# Shaping a minibinder for a VapC45 PIN-like domain

Our target is the VapC45 PIN-like domain-containing protein, with this sequence: MPRTSSRTSSDRPLEFFFDRSLGKISAHRLRDAGHTVHLIADFYSDDAQQIGDSEWIAEGCRRGWALLTKDRRIRYRTDELAALTDGHLFCLADGNATLDIIAQRFLEAMPAIHRAAHRTNVGFWHVHPGGRINKMWP

We begin with this 80-residue minibinder: MKKVKLLTPEPIFSPNGDGAAYILEADGEEYWVLIEKSIDLEGYREVSLQDEDLRDLLVFYIDENAPLEEALERSIKFLQ

Computed backbone of the complex, before any changes:
């Protein structure tokens, strides 16, 4: 039986799915830094105005995309949290972050975000200043 | 302005027990107030609200020991 080399998709850069709450300017900042960012506003018709959190979370998980948001209410809503299966959602810990700070927080945390997505199957994470992330669920 | 009403007399707790969500209503608008353990300041809690100006005022009145409904009501009136 030939020995197969175990190569995982963890060596591949993540792609990101951007919640509307983060704004298009923040998404452009991540793209300018070289990251692949998908906006729910571009993905769904009508600027994603009719899309609930359960739907875009489930879609991003199906696509293997890491989900980004600043809506800390999601982990208090059982149906939305349950949509997070085999995927990761990274939520800013500071809900008052300005547009410039939003992109900075995610960019600082990219090494940790990639490690989390590589080492675990599922997680809701808070993103803190200085590149630190904390797993808030499960 | 009508009186602020607390819709969740018992809070919605976070899954890991680090926080609570309170839903209030004023003039047909819902307000989600999150009160969560501070990760950086042991023993402290952090208040979150989507409207930053309203959040800052809410924190001020909570620090003066106003009940949550009163704190939100005073905060809304201040901004009007």
């Amino acid at each position: 039986m030939p020995r197969t080399s175990s190569r995982t998709s963890s060596d591949r850069p993540l792609e990101f799915f951007f919640d509307r709450s983060l704004g298009k300017i923040s998404a452009h900042r991540l793209r300018d830094a070289g990251h692949t960012v998908h906006l729910i506003a571009d993905f769904y018709s009508d600027d994603a105005q009719q899309i609930g959190d359960s739907e875009w979370i489930a879609e991003g998980c199906r696509r293997g995309w890491a989900l980004l948001t600043k809506d800390r209410r999601i982990r208090y809503r059982t149906d939305e949290l349950a949509a997070l299966t085999d995927g990761h959602l990274f939520c800013l810990a500071d809900g008052n972050a300005t547009l410039d700070i939003i992109a900075q927080r995610f960019l600082e945390a990219m090494p940790a975000i990639h490690r989390a997505a590589h080492r675990t199957n599922v997680g809701f994470w808070h993103v803190h200043p200085g590149g630190r992330i904390n797993k808030m669920w499960p | 302005m009508k009186k602020v009403k607390l819709l969740t007399p018992e809070p919605i707790f976070s899954p890991n027990g680090d926080g609570a969500a309170y839903i209030l209503e004023a003039d047909g608008e819902e307000y989600w107030v999150l009160i969560e353990k501070s990760i950086d300041l042991e023993g402290y809690r952090e208040v979150s609200l989507q409207d930053e100006d309203l959040r800052d005022l809410l924190v001020f009145y909570i620090d003066e020991n106003a009940p949550l409904e009163e704190a939100l009501e005073r905060s809304i009136k201040f901004l009007q």

Let's look at where they meet. The target presents a helical stretch carrying R72, R73, R75 and Y76, rich in positive charge and offering an aromatic ring. The binder's I12, S14, A21 and L34 gather around that ring, while its D18 and E36 pair with arginines. Binder loops also reach the target's strand residues R132, N134, M136 and W137.

All the structures and binding effects here are computed predictions, not laboratory measurements. Each step makes one or more changes to the best binder so far, which we call the parent.

## Step 1

We start with I to V at position 39, a loop residue that rests against the target's N134. The variant scores about level with the parent, which we keep. The shorter valine only grazes N134, suggesting that this contact contributes little.

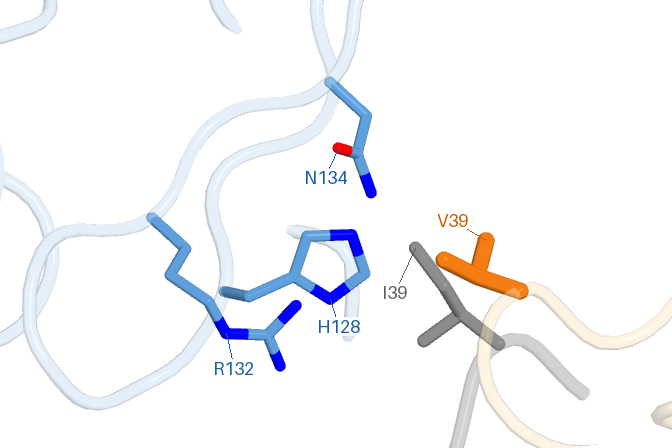
I to V at position 39, with the old side chain in gray, the new one in orange, and target residues H128, R132 and N134 in blue. The close-ups each come from a single predicted structure, whose polar contacts are dashed; only those that persist from model to model count as bonds in the text.

## Step 2

Next comes I to K at position 12, in a loop lying against the target's Y76. Predicted affinity hardly moves, and the parent stays. Lysine makes only glancing contact with the ring, so close packing from this position seems dispensable.

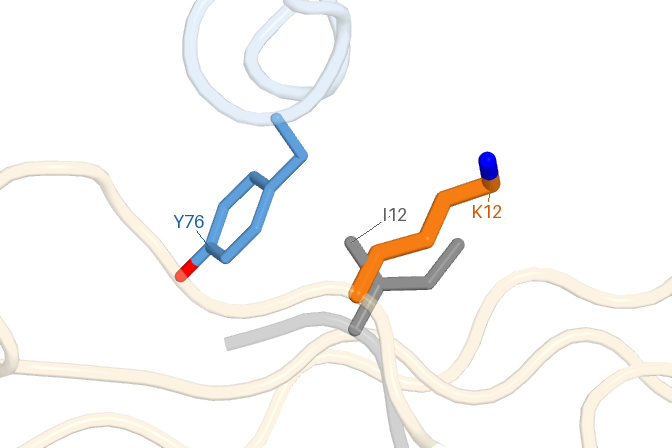
I to K at position 12, beside the target's Y76.

## Step 3

Now we take three changes together: F to V at position 13, S to E at position 48, and E to L at position 52. F13 brushes the target's Y76, S48 hydrogen-bonds to its R72, and E52 rests on its N96.

The result is roughly a tie, so none is carried forward. V13 still brushes Y76, but E48 and L52 have no lasting partners. The binder shifts and its D56 forms a salt bridge with the target's R73, which may offset those losses.

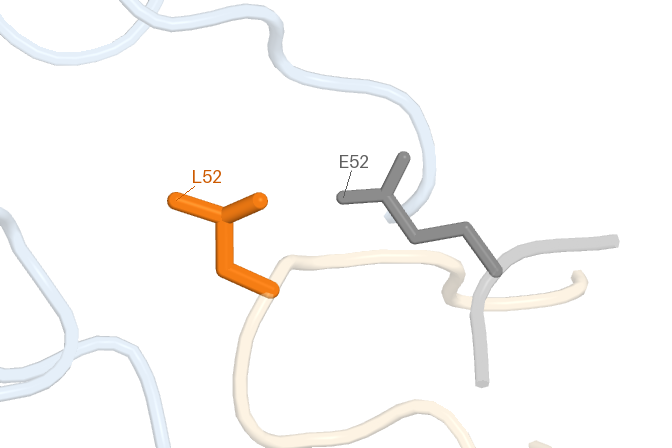
E to L at position 52, with the old binder laid onto the new pose and no target residue near enough to draw.

## Step 4

Consider P to W at position 15, A to W at position 21, and I to Y at position 39. P15 nestles against the target's R75, L81 and W137. A21, on the first strand, touches the target's Y76, and I39 meets its N134.

This variant scores far below the parent and is dropped. It cannot be placed reliably on the target, so we have no new contacts to read. Tryptophan may be too bulky where proline or alanine sits, but we cannot single out one change.

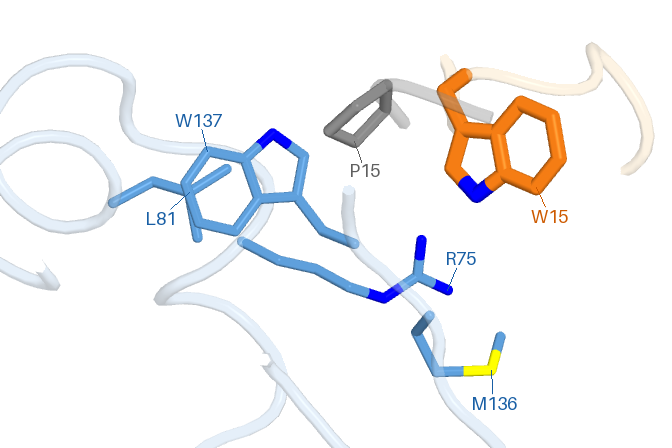
P to W at position 15, with the variant laid onto the parent's pose near target residues R75, L81, M136 and W137.

## Step 5

Here the change is I to H at position 39, again the neighbor of the target's N134. The modelled interface is about as good as before, and we keep isoleucine. Histidine lies against both N134 and the target's M136, yet the added contact brings no clear gain. This position appears tolerant.

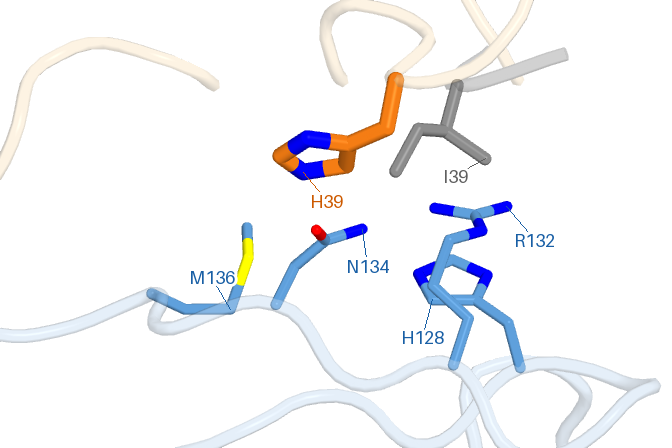
I to H at position 39, among target residues H128, R132, N134 and M136.

## Step 6

This step combines S to F at position 14, D to W at position 18, and I to Q at position 39. S14 sits against the target's Y76, D18 makes a salt bridge with its R75, and I39 touches its N134.

Predicted affinity falls steeply, and the parent stands. No trustworthy binding arrangement emerges. Removing an arginine's acidic partner while crowding the loop with rings is a plausible cause, though these effects cannot be separated.

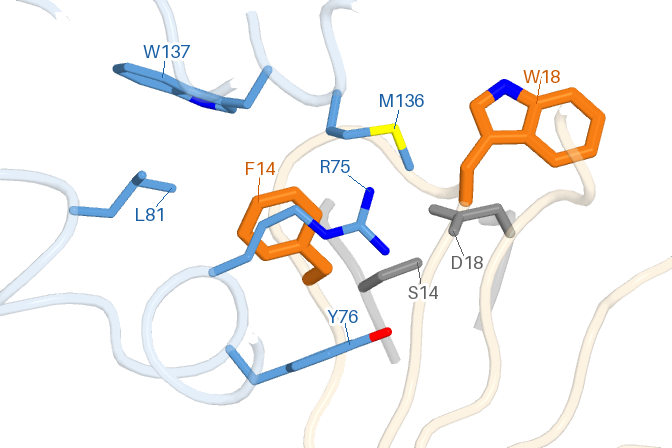
S to F at position 14 and D to W at position 18, with target residues R75, Y76, L81, M136 and W137.

## Step 7

We move to the second strand for L to D at position 34, where leucine leans on the target's R72 and Y76. The modelled interface improves, and this variant becomes the parent.

Aspartate forms a salt bridge with R72 and a hydrogen bond to Y76, while staying against the ring. Around it, the binder's A20 backbone and W32 gain contact with Y76, and its L54 reaches the target's K70. Meanwhile, the binder's E36 gives up its bridge to R72 and its hydrogen bond to Y76, and its S48 releases R72. An acid plausibly suits this positive patch, but the gain may owe as much to the rearrangement.

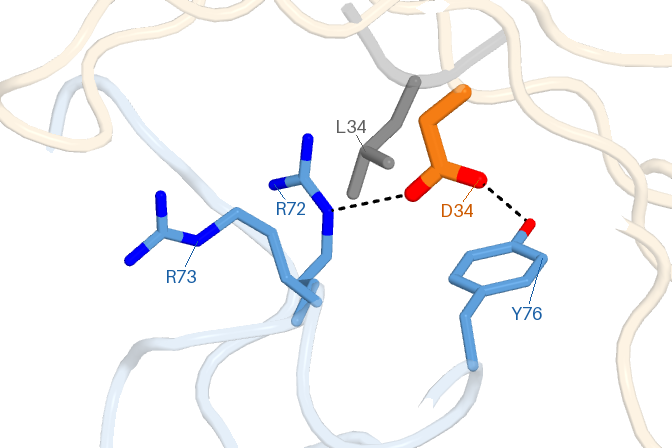
L to D at position 34, facing target residues R72, R73 and Y76.

## Step 8

On this parent we try Y to W at position 22, L to N at position 54, and R to K at position 55. Y22 has no stable contact with the target. In a loop, L54 lies against the target's K70, D71 and R73, while R55 skims its G95 and N96.

Predicted affinity is essentially unchanged, so the parent remains. W22 still has no partner, and K55 makes only faint contacts. N54 hydrogen-bonds to the target's K70 backbone and R72, and the binder's Q50 and D51 join the interface. Its D34 switches salt bridges from the target's R72 to R75. These exchanges may simply balance out.

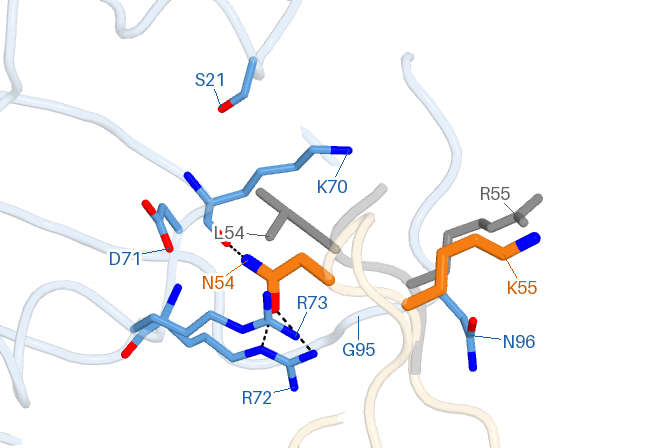
L to N at position 54 and R to K at position 55, near target residues K70, D71, R72, R73, G95 and N96.

## Step 9

What about L to N at position 54 alone, replacing the leucine that touches the target's K70, D71 and R73? It scores on a par with the parent and is not kept. N54 again hydrogen-bonds to the K70 backbone and R72, and the binder's D34 again loses its bridge to R72. Perhaps N54 and D34 compete for that arginine.

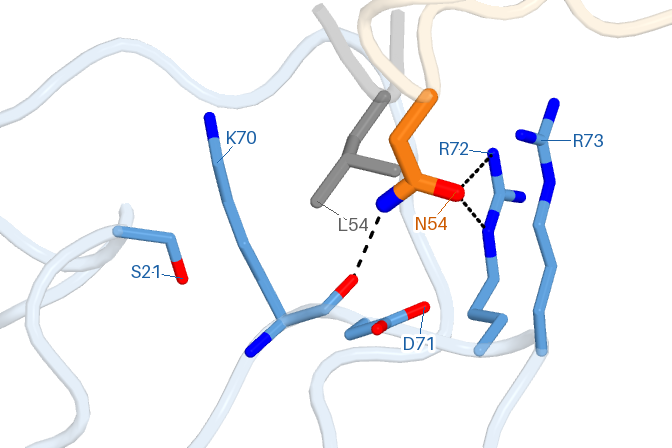
L to N at position 54, with target residues K70, D71, R72 and R73.

## Step 10

Next are S to D at position 14, W to F at position 32, and D to I at position 56. S14 touches the target's Y76, and W32 rests on its R73 and Y76. D56 forms a salt bridge with the target's R72 and hydrogen-bonds to its G95 and N96, though it sits near the like charge of its D94.

We expect a much weaker binder, and the parent is retained. The placement is too uncertain to interpret. Isoleucine cannot reproduce aspartate's polar side-chain contacts, which could matter, but either accompanying change might also be responsible.

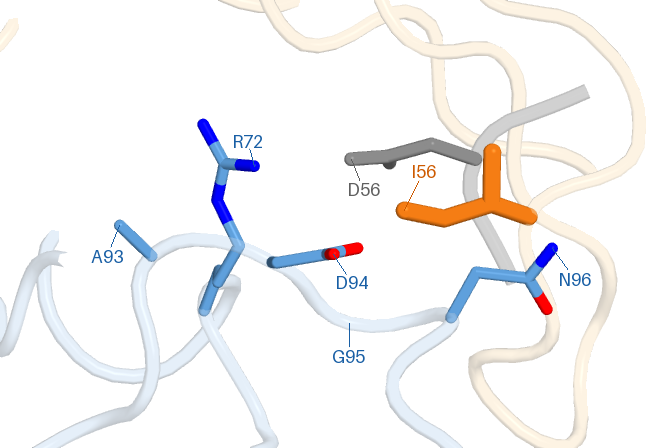
D to I at position 56, near target residues R72, A93, D94, G95 and N96.

## Step 11

Now we combine D to L at position 34, L to N at position 54, and R to K at position 55. D34 bonds with the target's R72 and Y76, L54 rests on its K70, D71 and R73, and R55 grazes its G95 and N96.

Predicted affinity rises, and all three changes pass into the new parent. L34 lies against R72 and Y76 again, and the binder's E36 recovers its bonds to them, although its D56 loses the bridge to R72. N54 now sits against K70 and D71 and hydrogen-bonds to R73, while K55 remains peripheral.

Recall that the same loop changes, alongside D34 and W22, give a tie in step 8. Their value therefore seems to depend on context, possibly because N54 here leaves R72 to other partners.

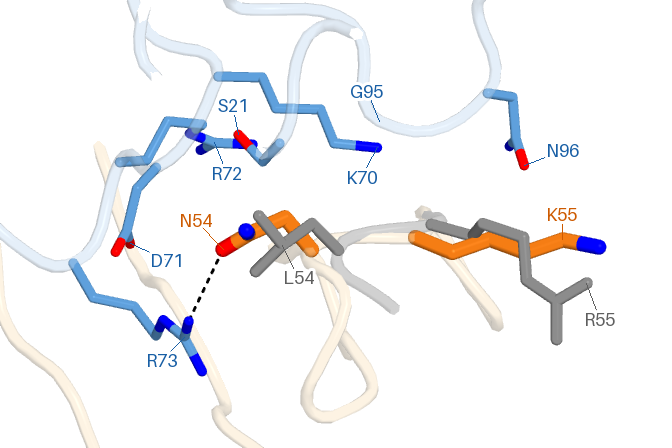
L to N at position 54 and R to K at position 55, beside target residues K70, D71, R72, R73, G95 and N96.

## Step 12

We turn to E to N at position 36, E to N at position 52, and K to H at position 55. E36 forms salt bridges with the target's R72 and R75 and a hydrogen bond to its Y76. The E52 backbone bonds to the target's R73, and K55 skims its G95 and N96.

The modelled interface deteriorates sharply, so we keep the parent. N36 hydrogen-bonds to R75 and Y76, N52 bonds to R73, and H55 stays marginal. Losing the charge at position 36 is the likeliest cause, even though the binder's D56 regains R72, but that change is not tested alone.

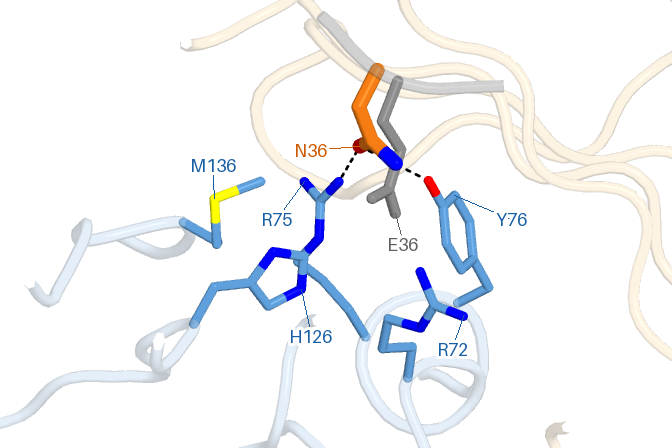
E to N at position 36, among target residues R72, R75, Y76, H126 and M136.

## Step 13

Take S to Y at position 14, E to Y at position 52, and K to S at position 55. S14 now hydrogen-bonds to the target's R75 as well as touching its Y76. E52 meets the target's R73 through its backbone, and K55 brushes the target's G95 and N96.

The variant lands far below the parent in predicted affinity and is set aside. Positions 52 and 55 keep their contacts. Y14 spreads across the target's R75, L81, M136 and W137, while the binder's P15 loses its hold there. Tyrosine probably displaces the proline, a poor trade despite a new hydrogen bond to W137, though the other changes may contribute.

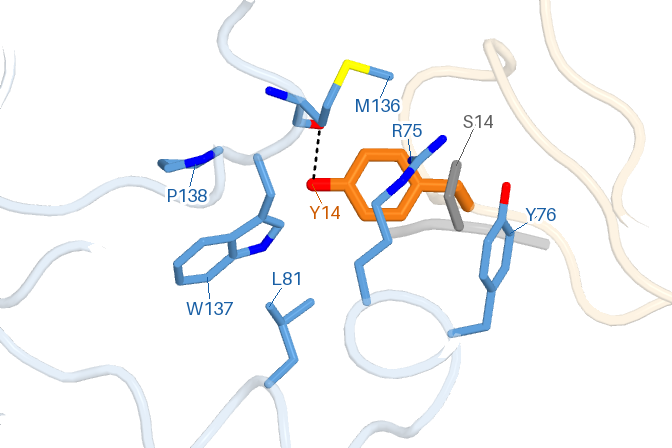
S to Y at position 14, with target residues R75, Y76, L81, M136, W137 and P138.

## Step 14

Here we make L to I at position 34, against the target's R72 and Y76. The two designs score much alike, and leucine stays. Isoleucine touches the same residues, and the binder's D53 backbone gains a hydrogen bond to the target's K70. Either hydrophobic shape apparently fits.

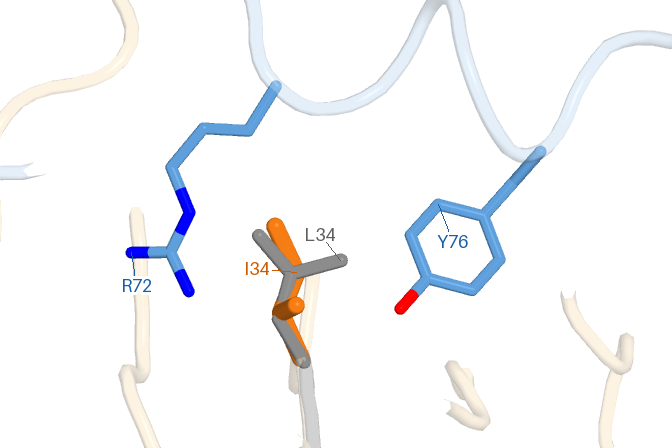
L to I at position 34, beside target residues R72 and Y76.

## Step 15

On the same strand comes W to K at position 32, where tryptophan covers the target's R73 and Y76. Predicted affinity falls, and the change is discarded.

Lysine keeps contact with R73 and forms a salt bridge with the target's D71, but no longer touches Y76. The binder's E30 also pairs with R73, while its E52 lets go. The new charge pairs seemingly cannot replace a broad aromatic surface against arginine and tyrosine.

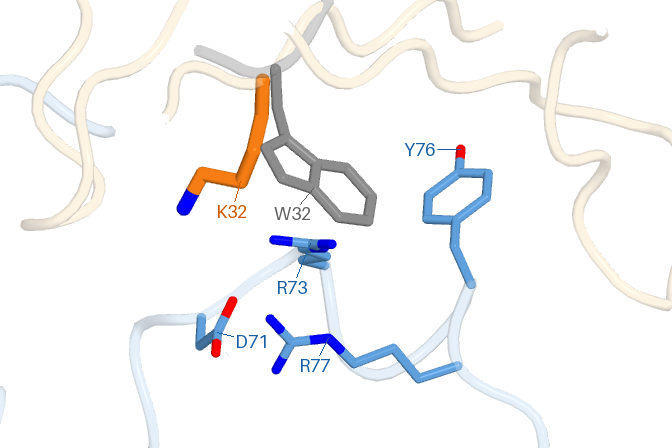
W to K at position 32, near target residues D71, R73, Y76 and R77.

## Step 16

We try N to S at position 54, where asparagine touches the target's K70 and D71 and hydrogen-bonds to its R73. Predicted affinity holds about steady, leaving the parent in place. Serine lies against K70 and bonds to its backbone, and the binder's D53 backbone also bonds to K70, perhaps compensating for the lost contacts.

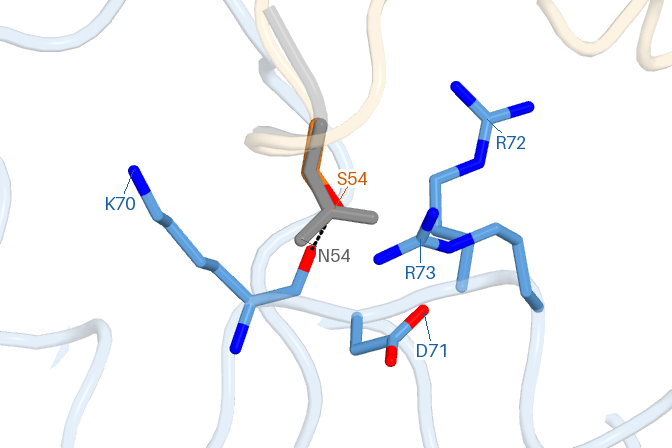
N to S at position 54, with target residues K70, D71, R72 and R73.

## What this target wants

The best design overall comes from step 11: MKKVKLLTPEPIFSPNGDGAAYILEADGEEYWVLIEKSIDLEGYREVSLQDEDNKDLLVFYIDENAPLEEALERSIKFLQ

It differs from the start only by L to N at position 54 and R to K at position 55, yet it is expected to be a far stronger binder, and its interface is predicted with confidence.

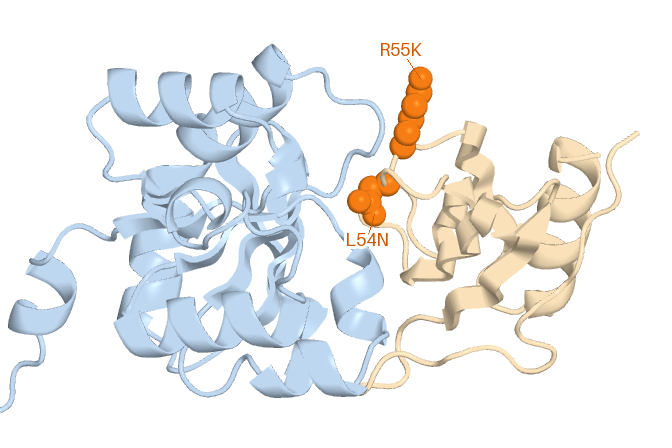
The final complex, with the target in pale blue, the binder in pale orange, and side chains that differ from the start as orange spheres.

The predictions favor a binder that surrounds the target's Y76 and supplies acids to its R72 and R75. On the binder, that means an aromatic W32, leucine or isoleucine at position 34, and probably the negative charges of D18 and E36. Aspartate at position 34 helps with the original loop, but adding N54 to it brings no further gain.

In the binder's loops, the predictions favor compact S14 and P15, with proline seated against the target's R75, L81 and W137. They also favor a small polar residue at binder position 54, together with L34 and K55, and appear to favor D56 against the target's G95 and N96. Binder positions 12 and 39 allow some variety.

They argue against trading W32 for lysine. Less certainly, because those changes come in groups, they also argue against large rings at binder positions 14, 15, 18 and 21, and against removing the acids that face the target's arginines.